A nanobody against ribosomal RNA large subunit methyltransferase E

The nanobody covered a mostly helical surface of ribosomal RNA large subunit methyltransferase E from a Gammaproteobacteria bacterium, where charged and aromatic side chains lay beside the C-terminal tail. All structures and binding effects described here were predicted, not measured.

Target sequence: MKLPNSQKSNYKDGDSYTRKSREEGYRSRASFKLKEINSKESLLNKGMSVLDLGSFPGGWTQVSKECVGNRGKVVGVDIKEIVKINECLFIHKSIDKLTKEDFNKFEPILPFDLVLSDMAPNISGIRERDNAQMIYLIDKTLFAIDAFLKVGGSAVIKVFQGESLDYTREALIDRFKKIKVFKPKSSRSNSRETYIIGKKLVKENE

Starting nanobody, numbered sequentially rather than by an antibody scheme: DVQLVESGGGLVQPGGSLRLSCAASESNFSLITLAWYRQGPGEQRELVAVIGAGGLTEYADSVKGRFTISRDNAKNMVYLLMSNLRPEDTAVYYCNRLRRGPWGQGTQVTVSS

This is the structural model for those sequences.
């Protein structure tokens, strides 16, 4: 079997962000996307608790832990096994099976200050299928926000320009006091990815 | 600003079942996370069950395995199927957006021992 992920990715091994991630000890170039977002929005601060959805291979987990420091807590969730990152915690589960009990062994951690999602589907090339799968992932992220994010907390969600961006913006308007859309410079030029940032989760019943 | 209207409450014996309904006229119903809450006599309102836009659910420990929340986006309805009811389930039950909106009148469930 010789058509692995590596052939698709390896033609981009020479891009500056892939090389920079290796040189700085990050597990993926995606680390620089979160660093850019944080430099503009100051979302990650010392002592915070962070939920990193779809965390494999751990690039955003690494950046989050660096920012929140020894007193902060970072929990990654993925169906894929992640090589251990010191002082980070991992739940090896599908996000749709998360419960409050999964976090009990990390006491005290709930609720989180920040929810992160850099999830995307495996792109099939069939537009309607890819959009539906992205929206499915966004629904899982919205549930995690509703269930595990604290009032006043923030979220960062990967979307694709077009339908999933529009869907997510509409969903976040009722959840957060402030919504921003951000395209990292470290995103590949042919990517439609962008990020929606929700700030200050609202308290609905007061 | 759309009201959520609860119905289906009543008097039931311990071990019985009851299905609550919640009707909404919200145009964005499919995008919102909906929840059932309950408030017993002299108690604070507590979250019972949650259902997200994609159908993901979460339950209070006290009702896991006995209650099932579901939604029908075509009809703008949320349901709570309550099974194996206990006297401590006696409360006014409310449907609401998670973290949103004013409370409706609720629907009374009484489990008489």
């Amino acid at each position: 079997m010789k058509l692995p992920n590596s052939q698709k990715s390896n033609y981009k091994d020479g891009d500056s962000y892939t090389r920079k991630s290796r040189e700085e000890g990050y597990r993926s170039r995606a680390s620089f996307k979160l660093k850019e977002i944080n430099s503009k929005e100051s979302l990650l601060n010392k002592g915070m608790s962070v939920l990193d959805l779809g965390s494999f291979p751990g690039g955003w987990t690494q950046v989050s832990k660096e920012c929140v420091g020894n007193r902060g807590k970072v929990v990654g969730v993925d169906i894929k096994e992640i090589v251990k990152i010191n002082e980070c915690l991992f739940i090896h589960k599908s996000i749709d099976k998360l419960t409050k009990e999964d976090f009990n062994k990390f006491e005290p951690i709930l609720p989180f200050d920040l929810v992160l999602s850099d999830m995307a589907p495996n792109i099939s090339g069939i537009r309607e299928r890819d959009n539906a799968q992205m929206i499915y992932l966004i629904d899982k992220t919205l549930f995690a926000i509703d269930a595990f994010l604290k009032v006043g907390g923030s979220a960062v969600i990967k979307v694709f320009q077009g339908e999933s961006l529009d869907y997510t913006r509409e969903a976040l308007i009722d959840r957060f006091k402030k919504i921003k859309v951000f395209k990292p410079k470290s995103s590949r030029s042919n990517s439609r990815e962008t990020y929606i940032i929700g700030k200050k989760l609202v308290k609905e019943n007061e | 600003d759309v009201q959520l209207v609860e119905s289906g409450g009543g008097l039931v014996q311990p071990g019985g079942s009851l299905r609550l309904s919640c009707a909404a006229s919200e145009s964005n119903f499919s995008l919102i996370t909906l929840a059932w809450y309950r408030q017993g006599p002299g108690e604070q309102r507590e979250l019972v069950a949650v259902i997200g836009a994609g159908g993901l659910t979460e339950y209070a420990d006290s009702v896991k395995g006995r209650f099932t929340i579901s939604r029908d986006n075509a009809k703008n309805m949320v349901y709570l199927l309550m099974s194996n009811l206990r006297p401590e389930d006696t409360a006014v039950y409310y449907c609401n957006r998670l973290r949103r909106g004013p409370w409706g009148q609720g629907t009374q469930v009484t489990v008489s021992s």

At the start, the binder's CDR1 loop lay against target Tyr167, Glu170 and Arg175, CDR2 against Lys140 and Phe143, and CDR3 against Asp146, Asp174 and the tail. This design served as the initial lead.

The first step put aspartate in place of Arg97, glutamate in place of Leu98 and leucine in place of Gly101, all in CDR3. Compared with the current lead, this binder showed a predicted loss of affinity. It had no reliable pose. Arg97 had formed a salt bridge with target Asp174 and Leu98 had packed on Asp146, so the new acids may have been repelled.

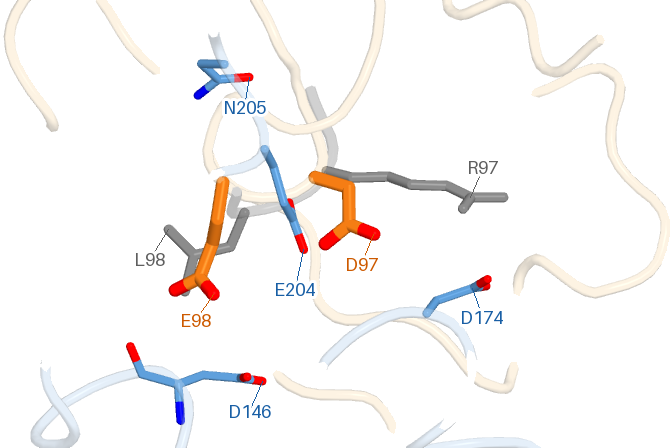
Asp97 and Glu98 overlaid on the earlier pose near target Asp146 and Asp174, with old side chains gray, new ones orange and target residues blue. Each close-up shows one of several predicted models, with close polar atoms joined by dashes; the text counts only contacts that most of the models share.

Tyrosine in place of Arg99 in CDR3 probably lowered affinity, according to the model. The arginine had hydrogen-bonded to the backbone of target Asp146 and packed on Leu201 and Glu204. The variant could not be placed with confidence, and a rigid, neutral ring may have suited this acidic site less than a flexible cation.

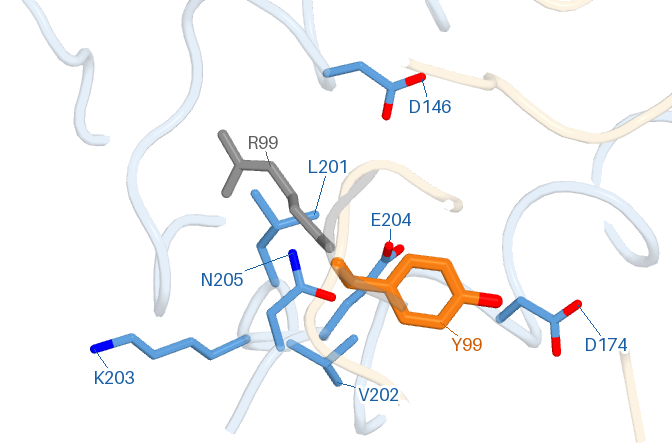
Tyrosine in place of Arg99, overlaid on the earlier pose near target Asp146, Leu201 and Glu204.

With serine in place of Gly54 in CDR2, predicted association was favored over the current lead. Glycine had only grazed target Asp139. Serine hydrogen-bonded to it through both backbone and side chain and packed on Ile135 and Tyr136, which plausibly explained the gain. Elsewhere, binder Arg99 gained a salt bridge to Glu204, while some packing by Leu98, Arg99 and Trp103 disappeared. Ser54 was kept.

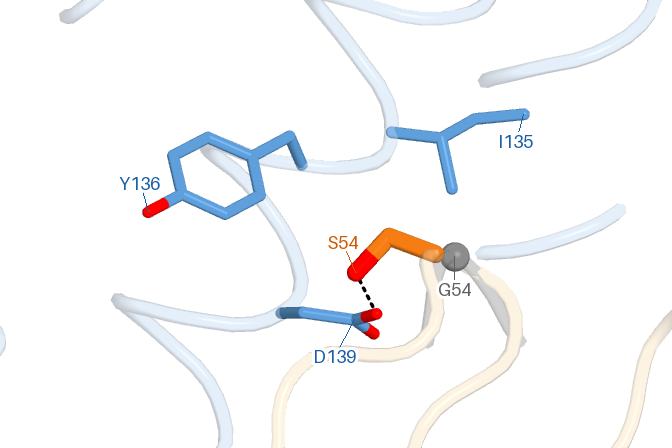
Serine in place of Gly54 beside target Ile135, Tyr136 and Asp139, with the old binder overlaid on the new pose.

The variant with lysine in place of Ser54 was expected to bind far less avidly than the current lead. No dependable pose emerged. Although lysine could in principle pair with target Asp139, it was probably too long for the space where serine had fitted against the helix.

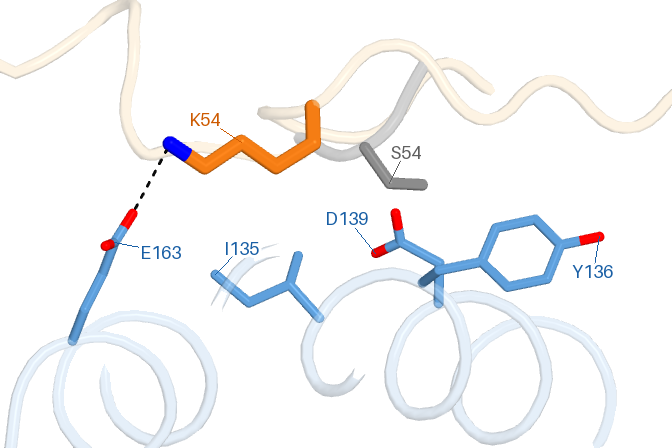
Lysine in place of Ser54, with target Ile135, Tyr136, Asp139 and Glu163.

A binder with lysine in place of Arg97 and tryptophan in place of Arg100 showed a computed drop in affinity. Both CDR3 arginines had formed salt bridges with target Asp174, and the variant's position was uncertain. Lysine kept the charge but shortened the reach, while tryptophan exchanged charge for bulk. Either could have been responsible.

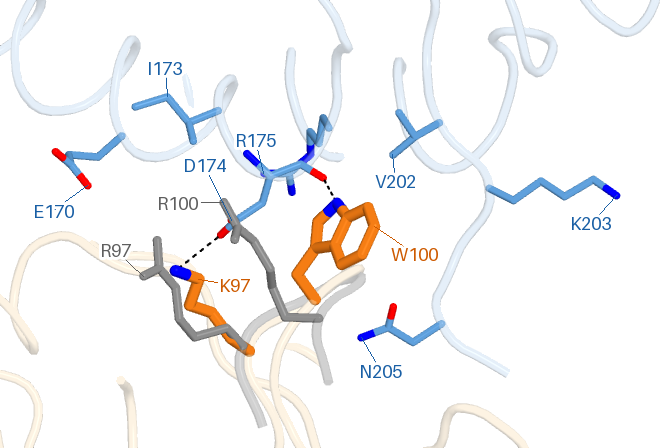
Lysine in place of Arg97 and tryptophan in place of Arg100, near target Glu170 and Asp174.

Per the model, methionine in place of Arg100 probably left affinity about unchanged. It gave up the salt bridge to target Asp174 but still packed there, and its backbone hydrogen-bonded to Asn205. Binder Arg99 added packing on Leu201 and Val202. The charge at 100 thus seemed dispensable while Arg97 remained, but the lead kept its arginine.

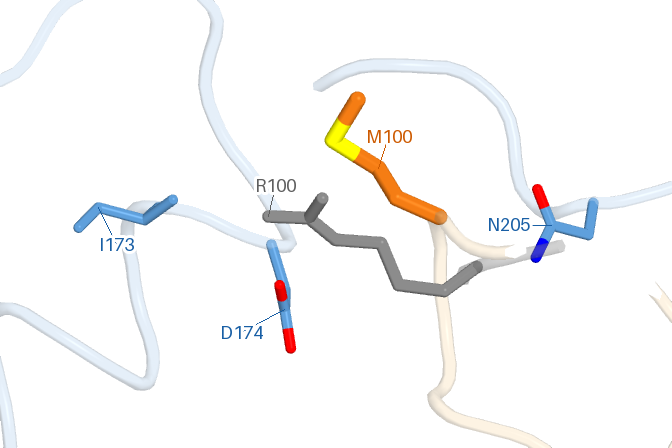
Methionine in place of Arg100, with target Ile173, Asp174 and Asn205.

For methionine in place of Leu31 in CDR1, modelled association was favored over the current lead. Both residues packed on target Tyr167, and binder Arg99 lost its salt bridge to Glu204, so the contacts did not explain the gain. The flexible, unbranched chain may have fitted the ring better. Met31 was carried forward.

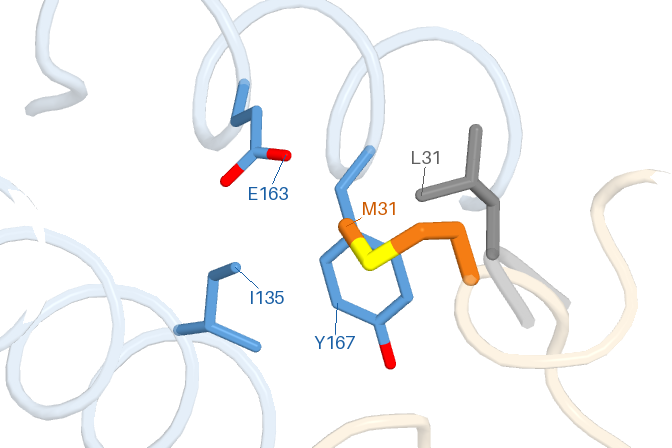
Methionine in place of Leu31, with target Ile135, Glu163 and Tyr167.

The variant with methionine in place of Leu34 and isoleucine in place of Leu56 was predicted to bind much less avidly. Position 34 in CDR1 made no lasting target contact either way. In CDR2, Ile56 kept the packing on target Tyr136, Lys140 and Phe143 but lost Asp139. Binder Ala53 also lost a backbone hydrogen bond to Tyr167, and Ser54 its packing on Ile135. Residue 34 usually points into the nanobody core, so it may have shifted the loops, though its effect was not isolated.

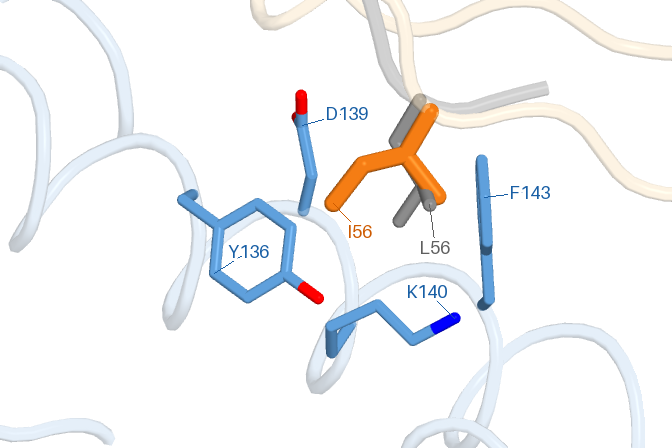
Isoleucine in place of Leu56, with target Tyr136, Asp139, Lys140 and Phe143.

Relative to the current lead, arginine in place of Met31 brought a predicted loss of affinity. Methionine's packing on target Tyr167 gave way to glancing contact with that ring, Asp166 and Glu170. Binder Asn28 gained a hydrogen bond to Glu170, while Ala53 lost its bond to Tyr167. Despite the nearby acids, this site appeared to prefer nonpolar packing.

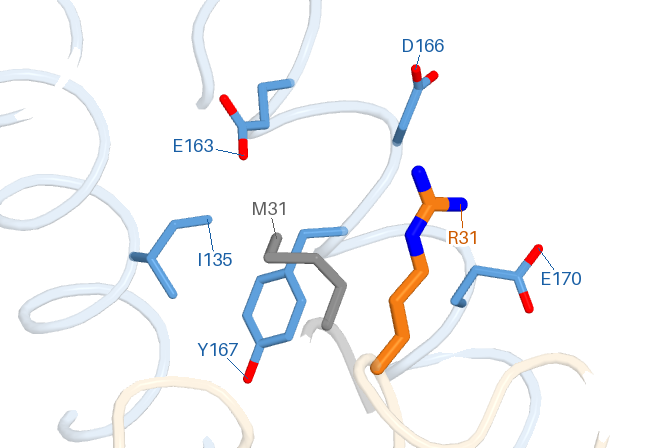
Arginine in place of Met31, with target Asp166, Tyr167 and Glu170.

Serine in place of Leu56 probably did not alter affinity in the model. Leucine had packed on target Tyr136, Asp139, Lys140 and Phe143, whereas serine reached only Phe143. That broader packing apparently contributed little on balance. Leu56 stayed in the lead.

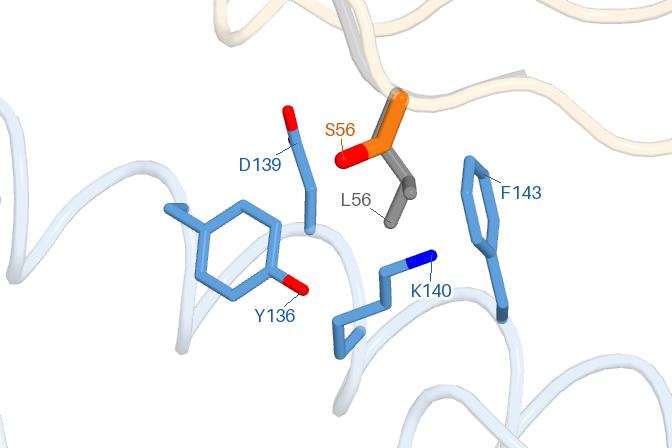
Serine in place of Leu56, with target Tyr136, Asp139, Lys140 and Phe143.

With tryptophan in place of Ser54 and tyrosine in place of Arg100, predicted association was strongly disfavored. The model found no convincing arrangement. The substitutions removed both the hydroxyl that bonded to target Asp139 and a cation that paired with Asp174. Given the result with lysine, crowding at 54 was a reasonable suspect, though the tyrosine could have contributed.

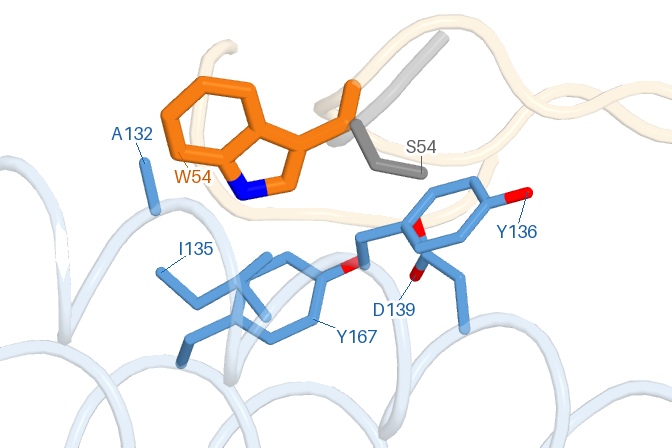
Tryptophan in place of Ser54, with target Ile135, Tyr136, Asp139 and Tyr167.

The variant with asparagine in place of Thr33 and leucine in place of Gly52 was expected to bind far less avidly than the current lead. Its placement was unresolved. Thr33 in CDR1 had hydrogen-bonded to target Tyr167, and Gly52 in CDR2 had skimmed Asp139, Phe143 and Tyr167. Leucine may have lacked room there, or asparagine may have disrupted the hydrogen bond.

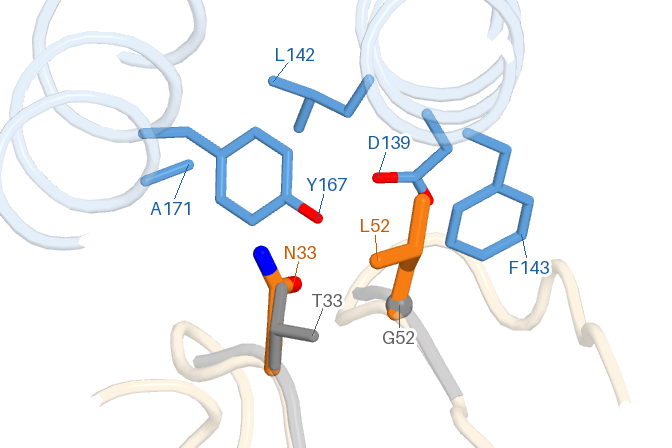
Asparagine in place of Thr33 and leucine in place of Gly52, overlaid on the earlier pose near target Asp139, Phe143 and Tyr167.

The binder carrying lysine in place of both Asn28 and Val50 showed a predicted gain in affinity. In CDR1, Lys28 formed a salt bridge with target Glu170, where asparagine had made no persistent contact. In CDR2, Lys50 preserved valine's packing on Phe143 and added a salt bridge to Asp146, a natural use of a hydrocarbon stem with a charged tip. Binder Met31 gained packing on Glu170, while Ala53 lost its bond to Tyr167. Both lysines were kept, with their separate shares unknown.

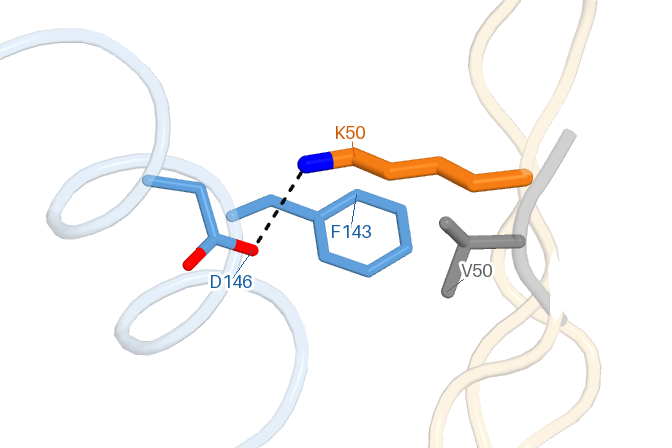
Lysine in place of Val50, with target Phe143 and Asp146.

Asparagine in place of Arg97, together with tyrosine in place of both Arg99 and Arg100, probably lowered affinity sharply, per the model. The salt bridges from 97 and 100 to target Asp174 gave way to backbone hydrogen bonds with Asn205. Tyr99 hydrogen-bonded to Asp146 and packed on Arg175 and Lys203, but lacked arginine's salt bridges to Asp146 and Glu204. Neutral contacts seemed a poor exchange for CDR3's positive charge.

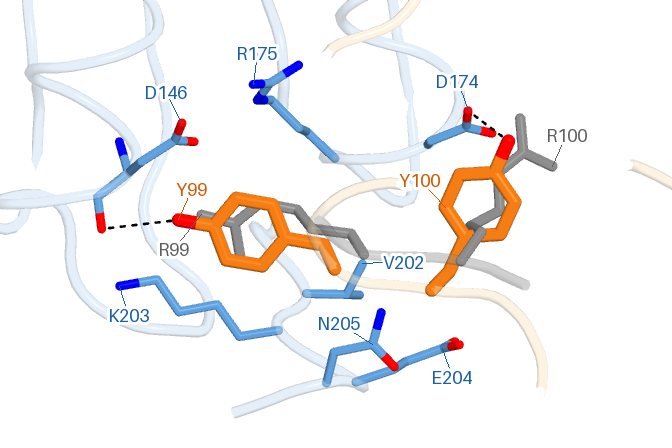
Tyrosine in place of Arg99 and Arg100, with target Asp146, Asp174, Arg175 and Glu204.

For leucine in place of Gly52 with alanine in place of Asn96 in CDR3, computed association was heavily disfavored. Leu52 packed on target Asp139 and Leu142, and binder Arg97 gained a salt bridge to Glu170. However, Lys50 lost its packing on Phe143, Ala53 its backbone bond to Asp139, and Ser54 its packing on Ile135. Position 96 lost only a faint contact with Asn205. Leucine may have wedged CDR2 away, although it was never tried alone.

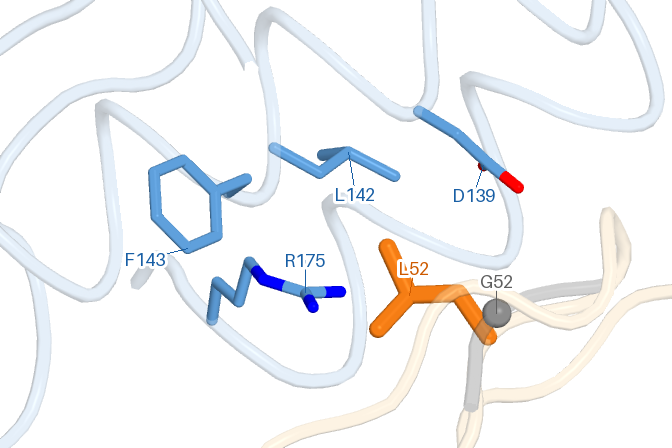
Leucine in place of Gly52, with target Asp139, Leu142 and Phe143.

The variant with asparagine in place of Arg97 and aspartate in place of Leu98 was predicted to bind less avidly than the current lead. Asn97 only brushed target Asp174, losing the salt bridge. Asp98, where leucine had made light contact, paired with Arg175 but sat close to the like charge of Asp146. That repulsion and the lost bridge plausibly outweighed the new pair.

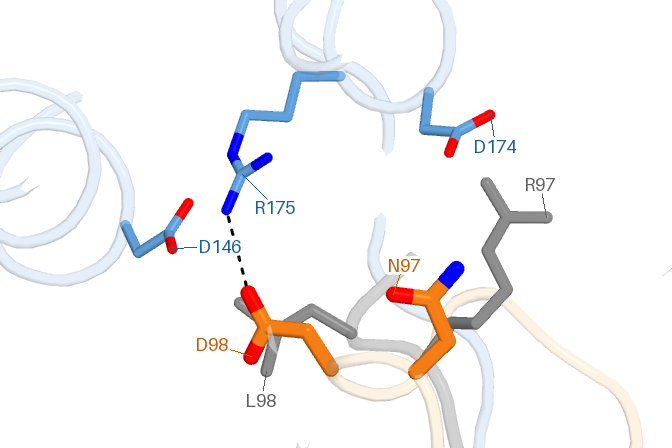
Asparagine in place of Arg97 and aspartate in place of Leu98, with target Asp146, Asp174 and Arg175.

A binder with glutamine in place of Thr33, isoleucine in place of Leu56 and tyrosine in place of Glu58 showed a predicted gain in affinity. Threonine had by then only grazed target Phe143 and Arg175, whereas the longer glutamine hydrogen-bonded to Tyr167 and Arg175 and packed on Tyr167. In CDR2, Ile56 matched leucine's contacts, and Tyr58 packed on Phe143 as glutamate had, without the negative charge. Binder Met31 gained Ile135 and Glu163, and Ala53 regained its bond to Tyr167, while Lys28 and Met31 both left Glu170. All three substitutions were kept, and none could be credited alone. Isoleucine's presence here suggested that Met34 had been the earlier liability, though the backgrounds differed.

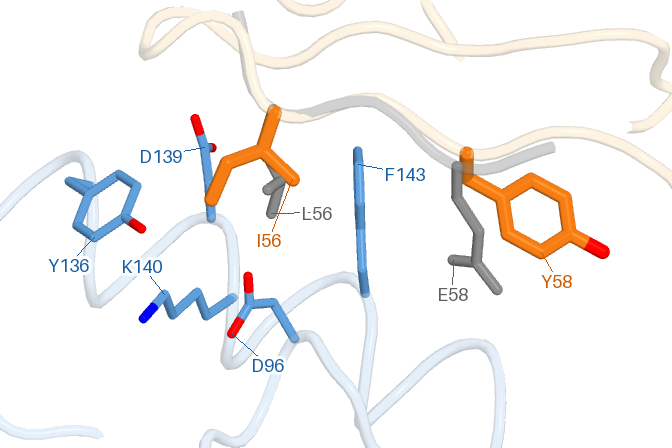
Isoleucine in place of Leu56 and tyrosine in place of Glu58, with target Tyr136, Lys140 and Phe143.

Tyrosine in place of Leu98 probably made no difference to affinity, according to the model. It turned marginal contacts into packing on target Asp146, Arg175 and Glu204, with a hydrogen bond to Glu204. Binder Arg99, however, lost its salt bridge to Asp146, which may have cancelled the benefit. Leu98 was retained.

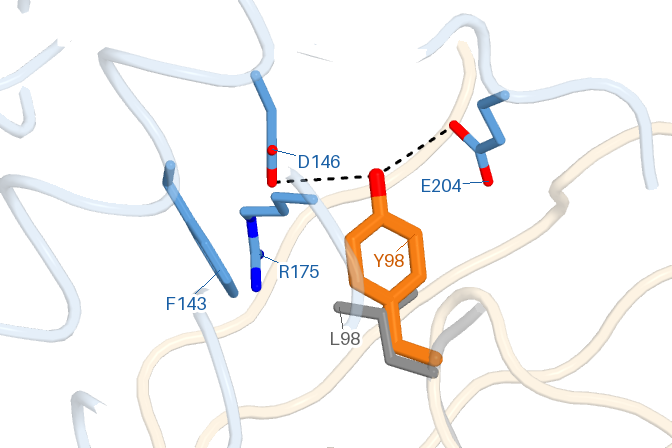
Tyrosine in place of Leu98, with target Phe143, Asp146, Arg175 and Glu204.

The best design carried Lys28, Met31, Gln33, Lys50, Ser54, Ile56 and Tyr58. It was predicted to bind far better than the start, with a confidently modelled interface.

Final sequence: DVQLVESGGGLVQPGGSLRLSCAASESKFSMIQLAWYRQGPGEQRELVAKIGASGITYYADSVKGRFTISRDNAKNMVYLLMSNLRPEDTAVYYCNRLRRGPWGQGTQVTVSS

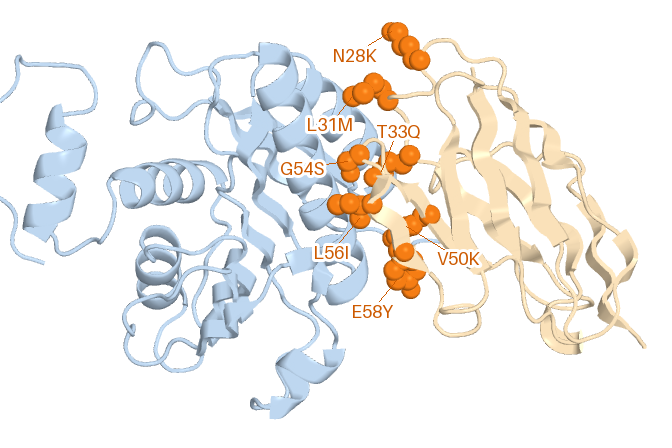
The whole final complex, with the target pale blue, the binder pale orange and side chains differing from the start as orange spheres.

Overall, the predictions favored a close-fitting CDR2 against the target helix bearing Asp139, with a small hydrogen-bonding residue at binder position 54 and glycine retained at 52. Around target Tyr167, they favored flexible nonpolar packing from 31. Glutamine at 33, reaching Tyr167 and Arg175, and tyrosine at 58, on Phe143, were supported only as part of a group. Target Asp146, Glu170 and Asp174 were best met by cations, supplied in the final model by Lys50, Arg99 and Arg100. Arg97 and Lys28 made no firm contact in that model, although every variant replacing Arg97, always alongside other substitutions, fared worse. Position 56 tolerated serine, 98 tyrosine and 100 methionine. The predictions argued against large residues at 52 or 54, arginine at 31, tyrosine at 99, and adding acids to CDR3 or stripping its positive charge, and they counseled caution at 34.